Tuning a minibinder against a bacterial NifU N-terminal domain protein

The starting design was a 64-residue minibinder that laid its strands, nearby loops and helix against a largely helical face of its target, a bacterial NIF system FeS cluster assembly NifU N-terminal domain-containing protein. All structures and outcomes here were computed, with none measured by experiment.

Target sequence: MTDTDIYRETLLDIIKSPSNKGSLTDATVEAVEKNPMCGDIMKMQIKIANDKIAEIAFDGDACAVGVAAASLLTEELKGKSVVEAAKFTKQQLLGLIGIQLTTSRVKCATLALDVLASALKKYEKSQS

Starting binder: RRYRSRLVELELLRFRRGGRIVYAVEIFLLASESGEPVYSELLEYPSEAEAEAVFERFVRRLEQ

Modelled complex:
């Protein structure tokens, strides 16, 4: 069994049982984004305490790659400050997913990052 | 042999390439539960037994 086989097994597990999929009852902010190219829709809810991400959840209708991306992203963001989360890049997200995607499919993978950005902008507005 | 769960489809394949038999597992990551693949990968193995073992491990991850 190769390192590639182990990684693929892990990826399938994430797609089957994604971390942080669901909803929060007392989220600080939430956002929804759609990917017009593939029709995916994703909602993200974030509970922020002391400018840190205390809880985070996602839900929606997304492709397998989008679900994996959202699971990996949200797990990485727990405990991070809002400032750190706002700096998370597409390159970092694609690195977590670990598979090469065509340009047209990258938007399916990065939908979670778009939703995150929307939620954080709402949070910033609420602080002004 | 084929296995499908939500957003993933797996196929266990045997086919001829040139003068030799190739044993493989193909992974399809799907756009939706009834949708088309957005990503696929063919994983080749030296023997039928190895391909079958990998296929069964992948199935076990998806059965839960």
């Amino acid at each position: 069994m190769t390192d590639t086989d182990i990684y693929r097994e892990t990826l399938l597990d994430i797609i089957k049982s994604p971390s942080n999929k669901g909803s929060l009852t007392d989220a600080t902010v939430e956002a929804v984004e759609k990917n017009p190219m593939c029709g995916d829709i994703m909602k993200m809810q974030i509970k922020i305490a002391n400018d840190k991400i205390a809880e985070i959840a996602f839900d929606g209708d997304a492709c397998a790659v989008g679900v994996a991306a959202a699971s990996l992203l949200t797990e990485e963001l727990k405990g991070k400050s809002v400032v750190e989360a706002a700096k998370f890049t597409k390159q970092q997200l694609l690195g977590l997913i670990g598979i090469q995607l065509t340009t047209s499919r990258v938007k399916c993978a990065t939908l979670a990052l778009d939703v995150l950005a929307s939620a954080l902008k709402k949070y910033e507005k609420s602080q002004s | 042999r084929r296995y499908r769960s939500r957003l993933v489809e797996l196929e266990l394949l045997r086919f001829r390439r040139g003068g030799r038999i190739v044993y493989a597992v193909e992974i399809f990551l799907l756009a939706s539960e009834s949708g088309e693949p957005v990503y696929s990968e063919l994983l080749e193995y030296p023997s039928e037994a190895e391909a079958e073992a990998v296929f069964e491990r992948f199935v076990r991850r998806l059965e839960q």

In the model, binder V8, L29, F58 and L62 covered a hydrophobic patch formed by the target's L12, I15 and V65. Beside it, binder E41 made a salt bridge with target R8, binder R57 and R61 paired with target E9, and binder Y45 hydrogen-bonded to target D5. Further along, the backbone of binder L30 bonded to that of target A64. Each variant below carried swaps in the binder and was compared with the working design, the best one up to that point.

The first variant, L29->W/A31->F, ranked lower and was dropped. Binder L29 had rested against target I15 and V65, while A31 grazed target D40, A62 and C63. With both aromatics in place, the binder could not be positioned reliably. The rings may have been too bulky, though neither was tested alone.

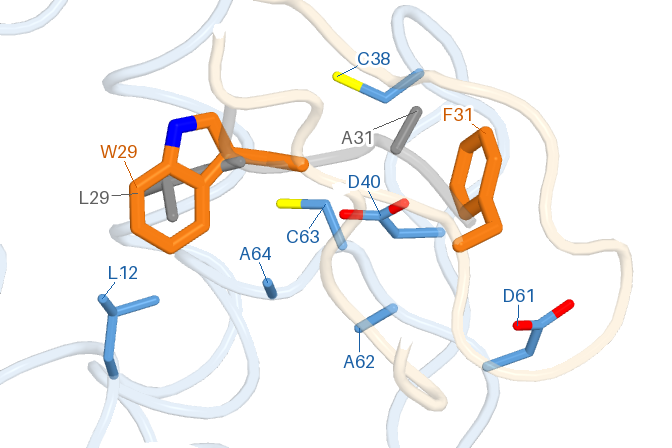
L29->W/A31->F near target L12, C38, D40 and D61 to A64, with old side chains in gray, new ones in orange and target residues in blue. These views use one predicted model apiece and draw its polar contacts as dashes; only those that persist from model to model count as bonds in the text.

S32->A ranked higher and became the working design. The loop serine had made no consistent contact, whereas alanine settled against target D61 and A62. Nearby, binder R6 gained a salt bridge to target D61, and binder L7 reached target I15 and C63. Removing the hydroxyl probably let these loops sit closer to the target.

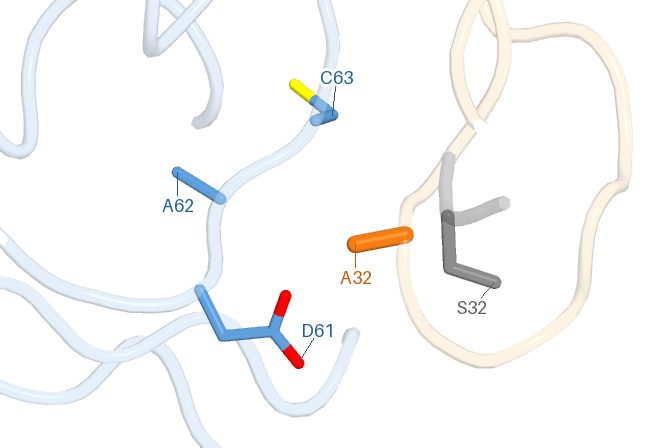
S32->A beside target D61, A62 and C63.

With Y3->F, the ranking stayed about the same, so the tyrosine remained. Neither ring on the binder's first strand engaged the target consistently, which suggests the hydroxyl had no job at the interface.

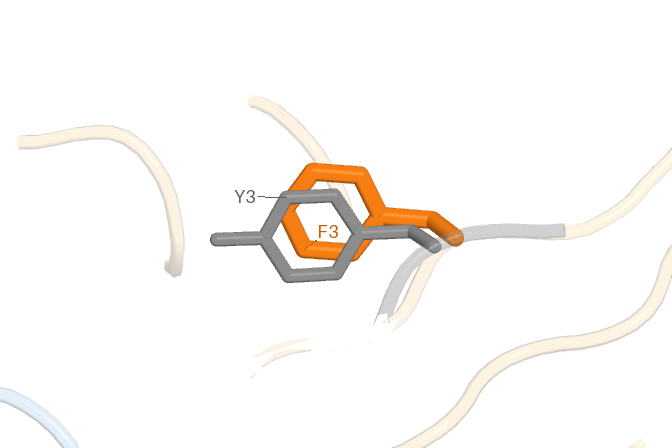
Y3->F, with no target residue near enough to draw.

L62->F ranked lower and was not kept. Leucine on the binder's helix had touched target L12, and phenylalanine extended that reach to I15 and K16. However, neighbouring binder R61 lost its salt bridge to target E9. The larger ring may have nudged the helix, gaining surface contact at the cost of a more useful charge pair.

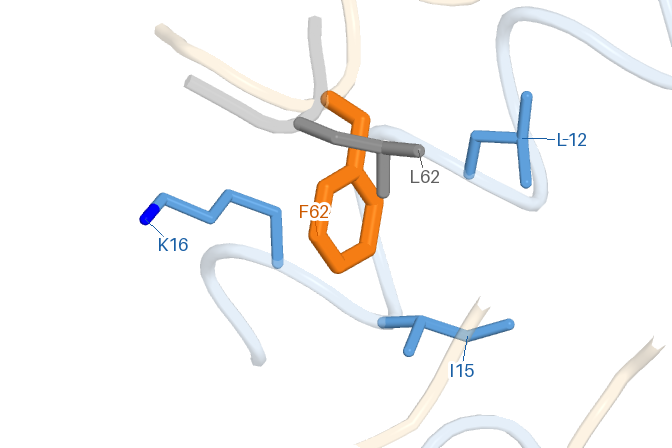
L62->F alongside target L12, I15 and K16.

The pair V38->I/Y45->F ranked far lower and was discarded. On the binder's fourth strand, V38 had leaned on target R105 and Y45 had hydrogen-bonded to target D5. The variant gave no trustworthy arrangement. Phenylalanine lacks the hydroxyl for that bond, and isoleucine might crowd the valine's site, so either could have been responsible.

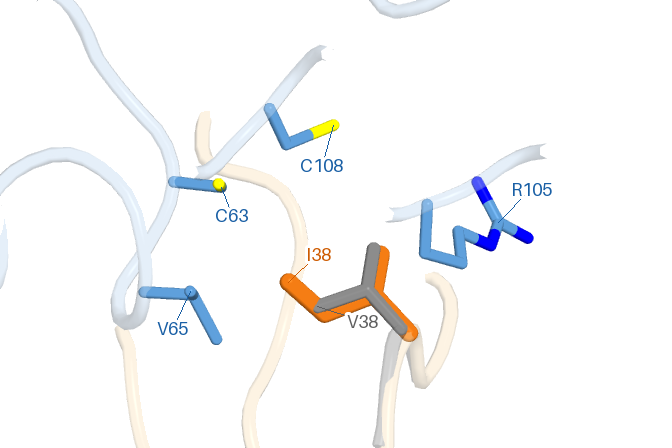
V38->I among target C63, V65, R105 and C108.

Next came L7->R/A32->L, which ranked far below the working design and was set aside. Binder L7 had lain against target I15, C63 and A64, and A32 against target D61 and A62. The complex now became uncertain. Plausibly, arginine brought charge into a nonpolar spot, or leucine overfilled a space that suited alanine.

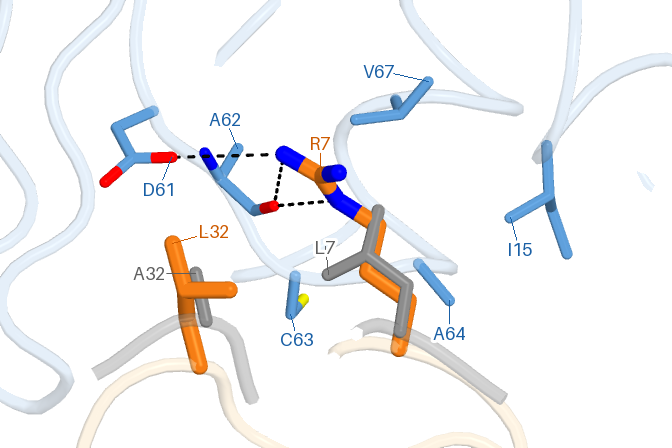
L7->R/A32->L with target I15, D61 to A64 and V67.

E33->D/V38->F also ranked far lower, leaving the working design unchanged. Binder E33 had only brushed target C38 and G39, while V38 met target R105. No dependable placement emerged to show new contacts. This was another large loss involving a bigger residue at binder position 38, hinting at limited room, although each came with a second swap.

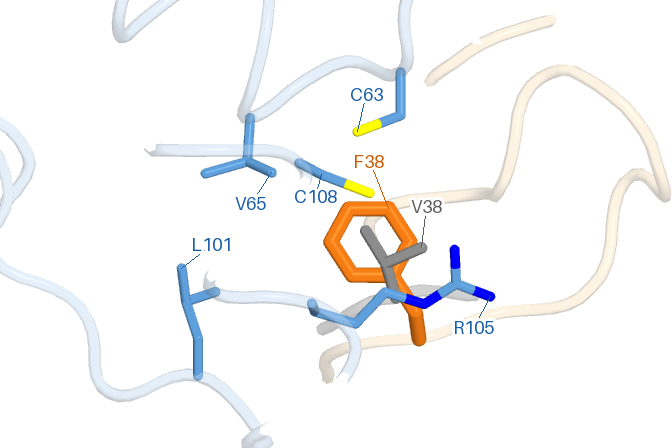
V38->F amid target C63, V65, L101, R105 and C108.

Combining I27->P/Y45->F sent the ranking far lower, and neither swap was kept. Binder I27 had pressed against target R8, and Y45 had bonded to target D5, but the variant's position was unresolved. Proline lacks a backbone NH and often disrupts strands, so it may have damaged the binder's third strand. The missing tyrosine hydroxyl was again a suspect too.

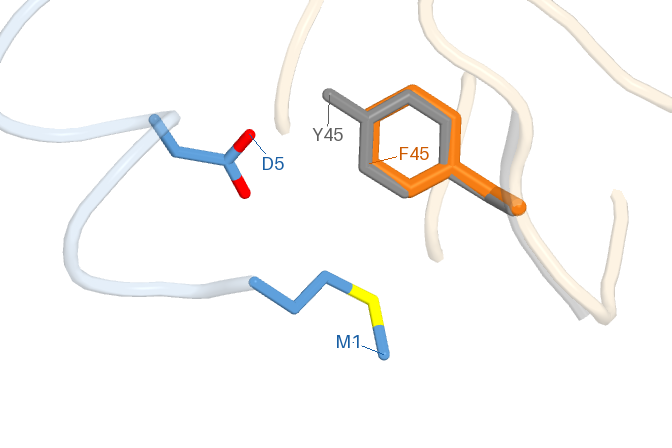
Y45->F near target M1 and D5, with the variant laid onto the earlier design's pose.

V54->I ranked higher and was carried forward. Valine on the binder's helix had scarcely reached target D5, while isoleucine made proper contact with both M1 and D5. Its extra carbon seems to have filled a gap while preserving a branched, nonpolar shape.

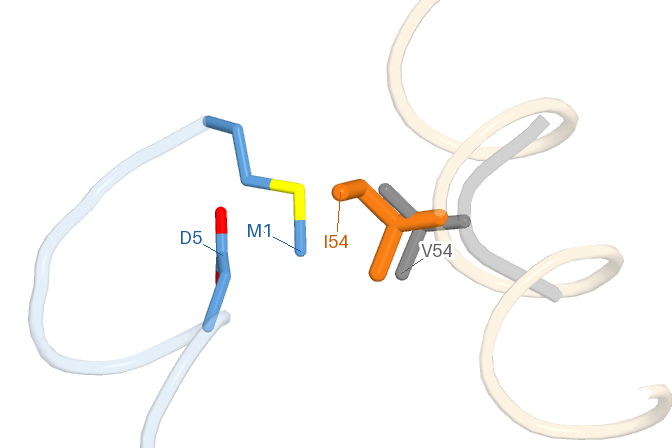
V54->I next to target M1 and D5.

R6->K ranked about level with the working design, which kept its arginine. Both versions of this binder loop residue formed a salt bridge with target D61, suggesting that either positive side chain could serve.

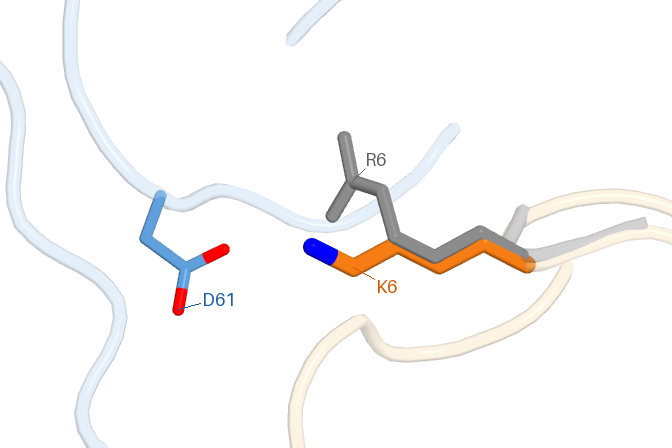
R6->K facing target D61.

The variant Y45->L/F58->N ranked far lower and went no further. Binder Y45 had supplied the hydrogen bond to target D5, and F58, on the helix, had spread across target R8, E9 and L12. Without these rings, the model could not seat the binder with any certainty. Leucine cannot replace that bond, and small, polar asparagine is a poor substitute for a broad hydrophobic face, so both may have contributed.

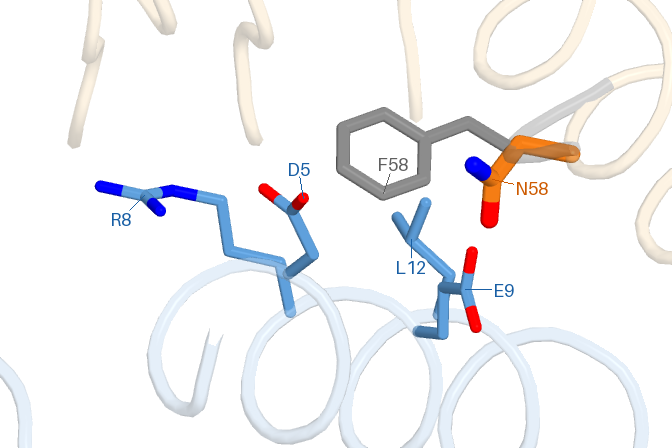
F58->N with target D5, R8, E9 and L12.

For R57->K the ranking was lower, and arginine stayed. Lysine on the binder's helix still touched target M1 and E9 but no longer formed the salt bridge to E9. A new bridge from binder R61 to target D13 apparently did not compensate. Unlike at binder position 6, arginine's longer reach or forked tip seemed to matter here.

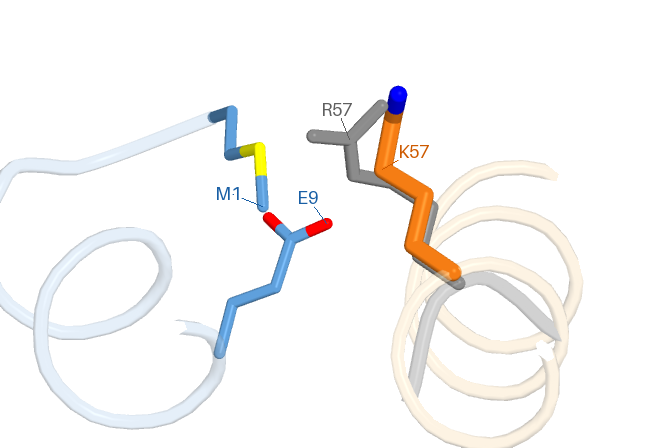
R57->K beside target M1 and E9.

I27->L/I54->T ranked lower, so both isoleucines were retained. Binder I27 had sat against target R8, whereas leucine only skimmed R8 and L12. Threonine at binder position 54 lost target M1 and hardly reached D5. Looser packing at either site could explain the drop, which occurred even though binder R61 again gained a bridge to target D13.

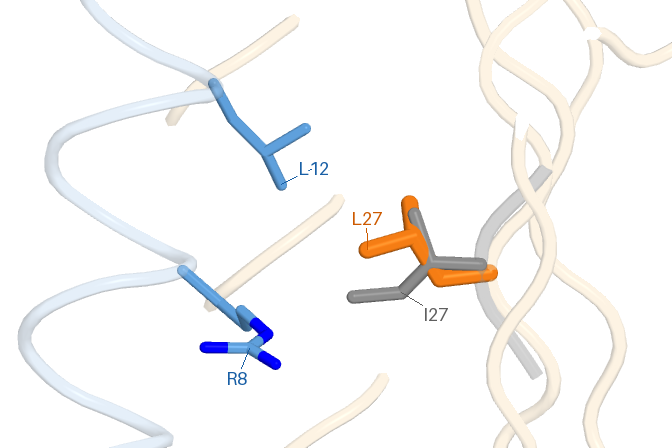
I27->L near target R8 and L12.

Together, L13->V/E33->R ranked higher and formed the new working design. Binder position 13, on the second strand, had no lasting target contact before or after. In the loop, arginine lay against target G39, where glutamate had only grazed C38 and G39. That closer fit may have helped, but the swaps were not tested separately.

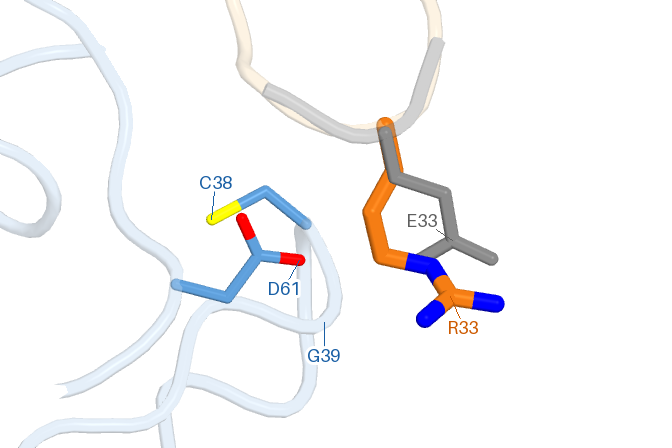
E33->R alongside target C38, G39 and D61.

L30->I/L43->S ranked far lower and was dropped. Binder L30 had made the backbone hydrogen bond to target A64, and L43 had lightly touched target T4, D5 and R8. The variant had no reliable fit. Isoleucine branches close to the backbone and might have distorted that bond, or serine might have removed hydrophobic support from the fourth strand.

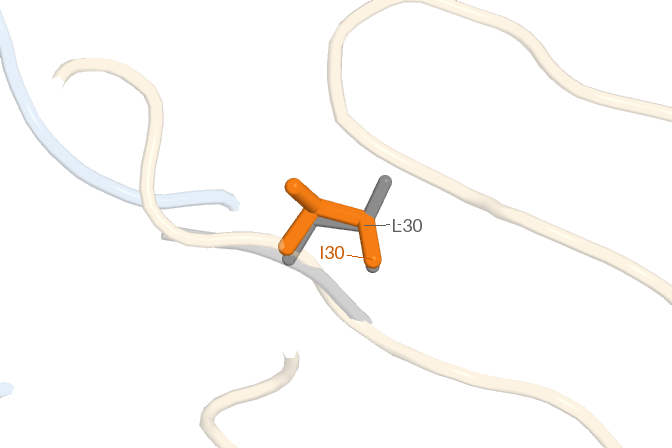
L30->I, shown without any target residues.

V13->A/G18->N left the ranking essentially unchanged and was not adopted. Neither the binder's strand position 13 nor its loop position 18 held a persistent target contact in either form, consistent with the neutral result.

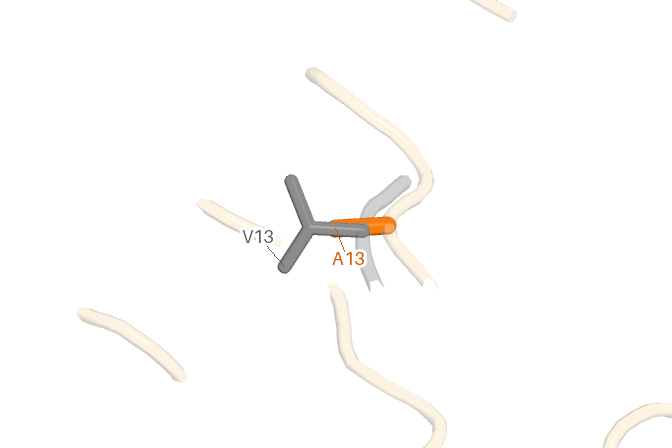
V13->A, with no target residue in drawing range.

R1->M/P46->D ranked higher, and both swaps were kept. Binder position 1 lay on the first strand and position 46 in a loop, and neither engaged the target consistently before or after. The contacts do not explain this gain.

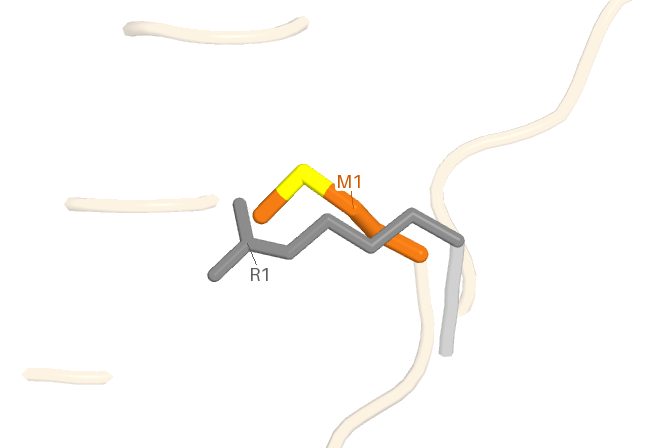
R1->M, with no target residue close enough to show.

That variant was the best overall. It carried R1->M/L13->V/S32->A/E33->R/P46->D/V54->I, ranked far higher than the start and had a confidently predicted interface.

Final binder: MRYRSRLVELELVRFRRGGRIVYAVEIFLLAARSGEPVYSELLEYDSEAEAEAIFERFVRRLEQ

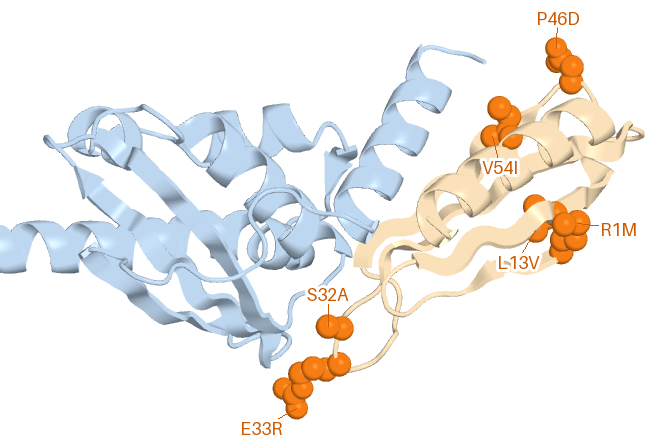
The final complex, with the target in pale blue, the binder in pale orange and side chains that differ from the start as orange spheres.

For this target, the predictions favor a hydrophobic centre bordered by matched charges. Binder L7, V8, L29, F58 and L62 covered the patch around target L12, I15 and V65, while binder I27, E41 and L43 met target R8. Target E9 was best served by arginines at binder positions 57 and 61, and target D61 accepted arginine or lysine at binder position 6. The clearest gains came from small adjustments of fit: alanine at binder position 32 against target D61 and A62, and isoleucine at 54 against target M1 and D5.

On the weaker evidence of paired swaps, the predictions also favor binder R33 near target G39, Y45 with its hydroxyl for target D5, a compact V38 by target R105, and L30 with its backbone bond to target A64. They argue against extra bulk at binder position 62 and, less certainly, at 29, 31, 32 and 38. With the same caution, they favor keeping charge out of binder position 7, proline out of the third strand, and small polar residues away from 43, 54 and 58.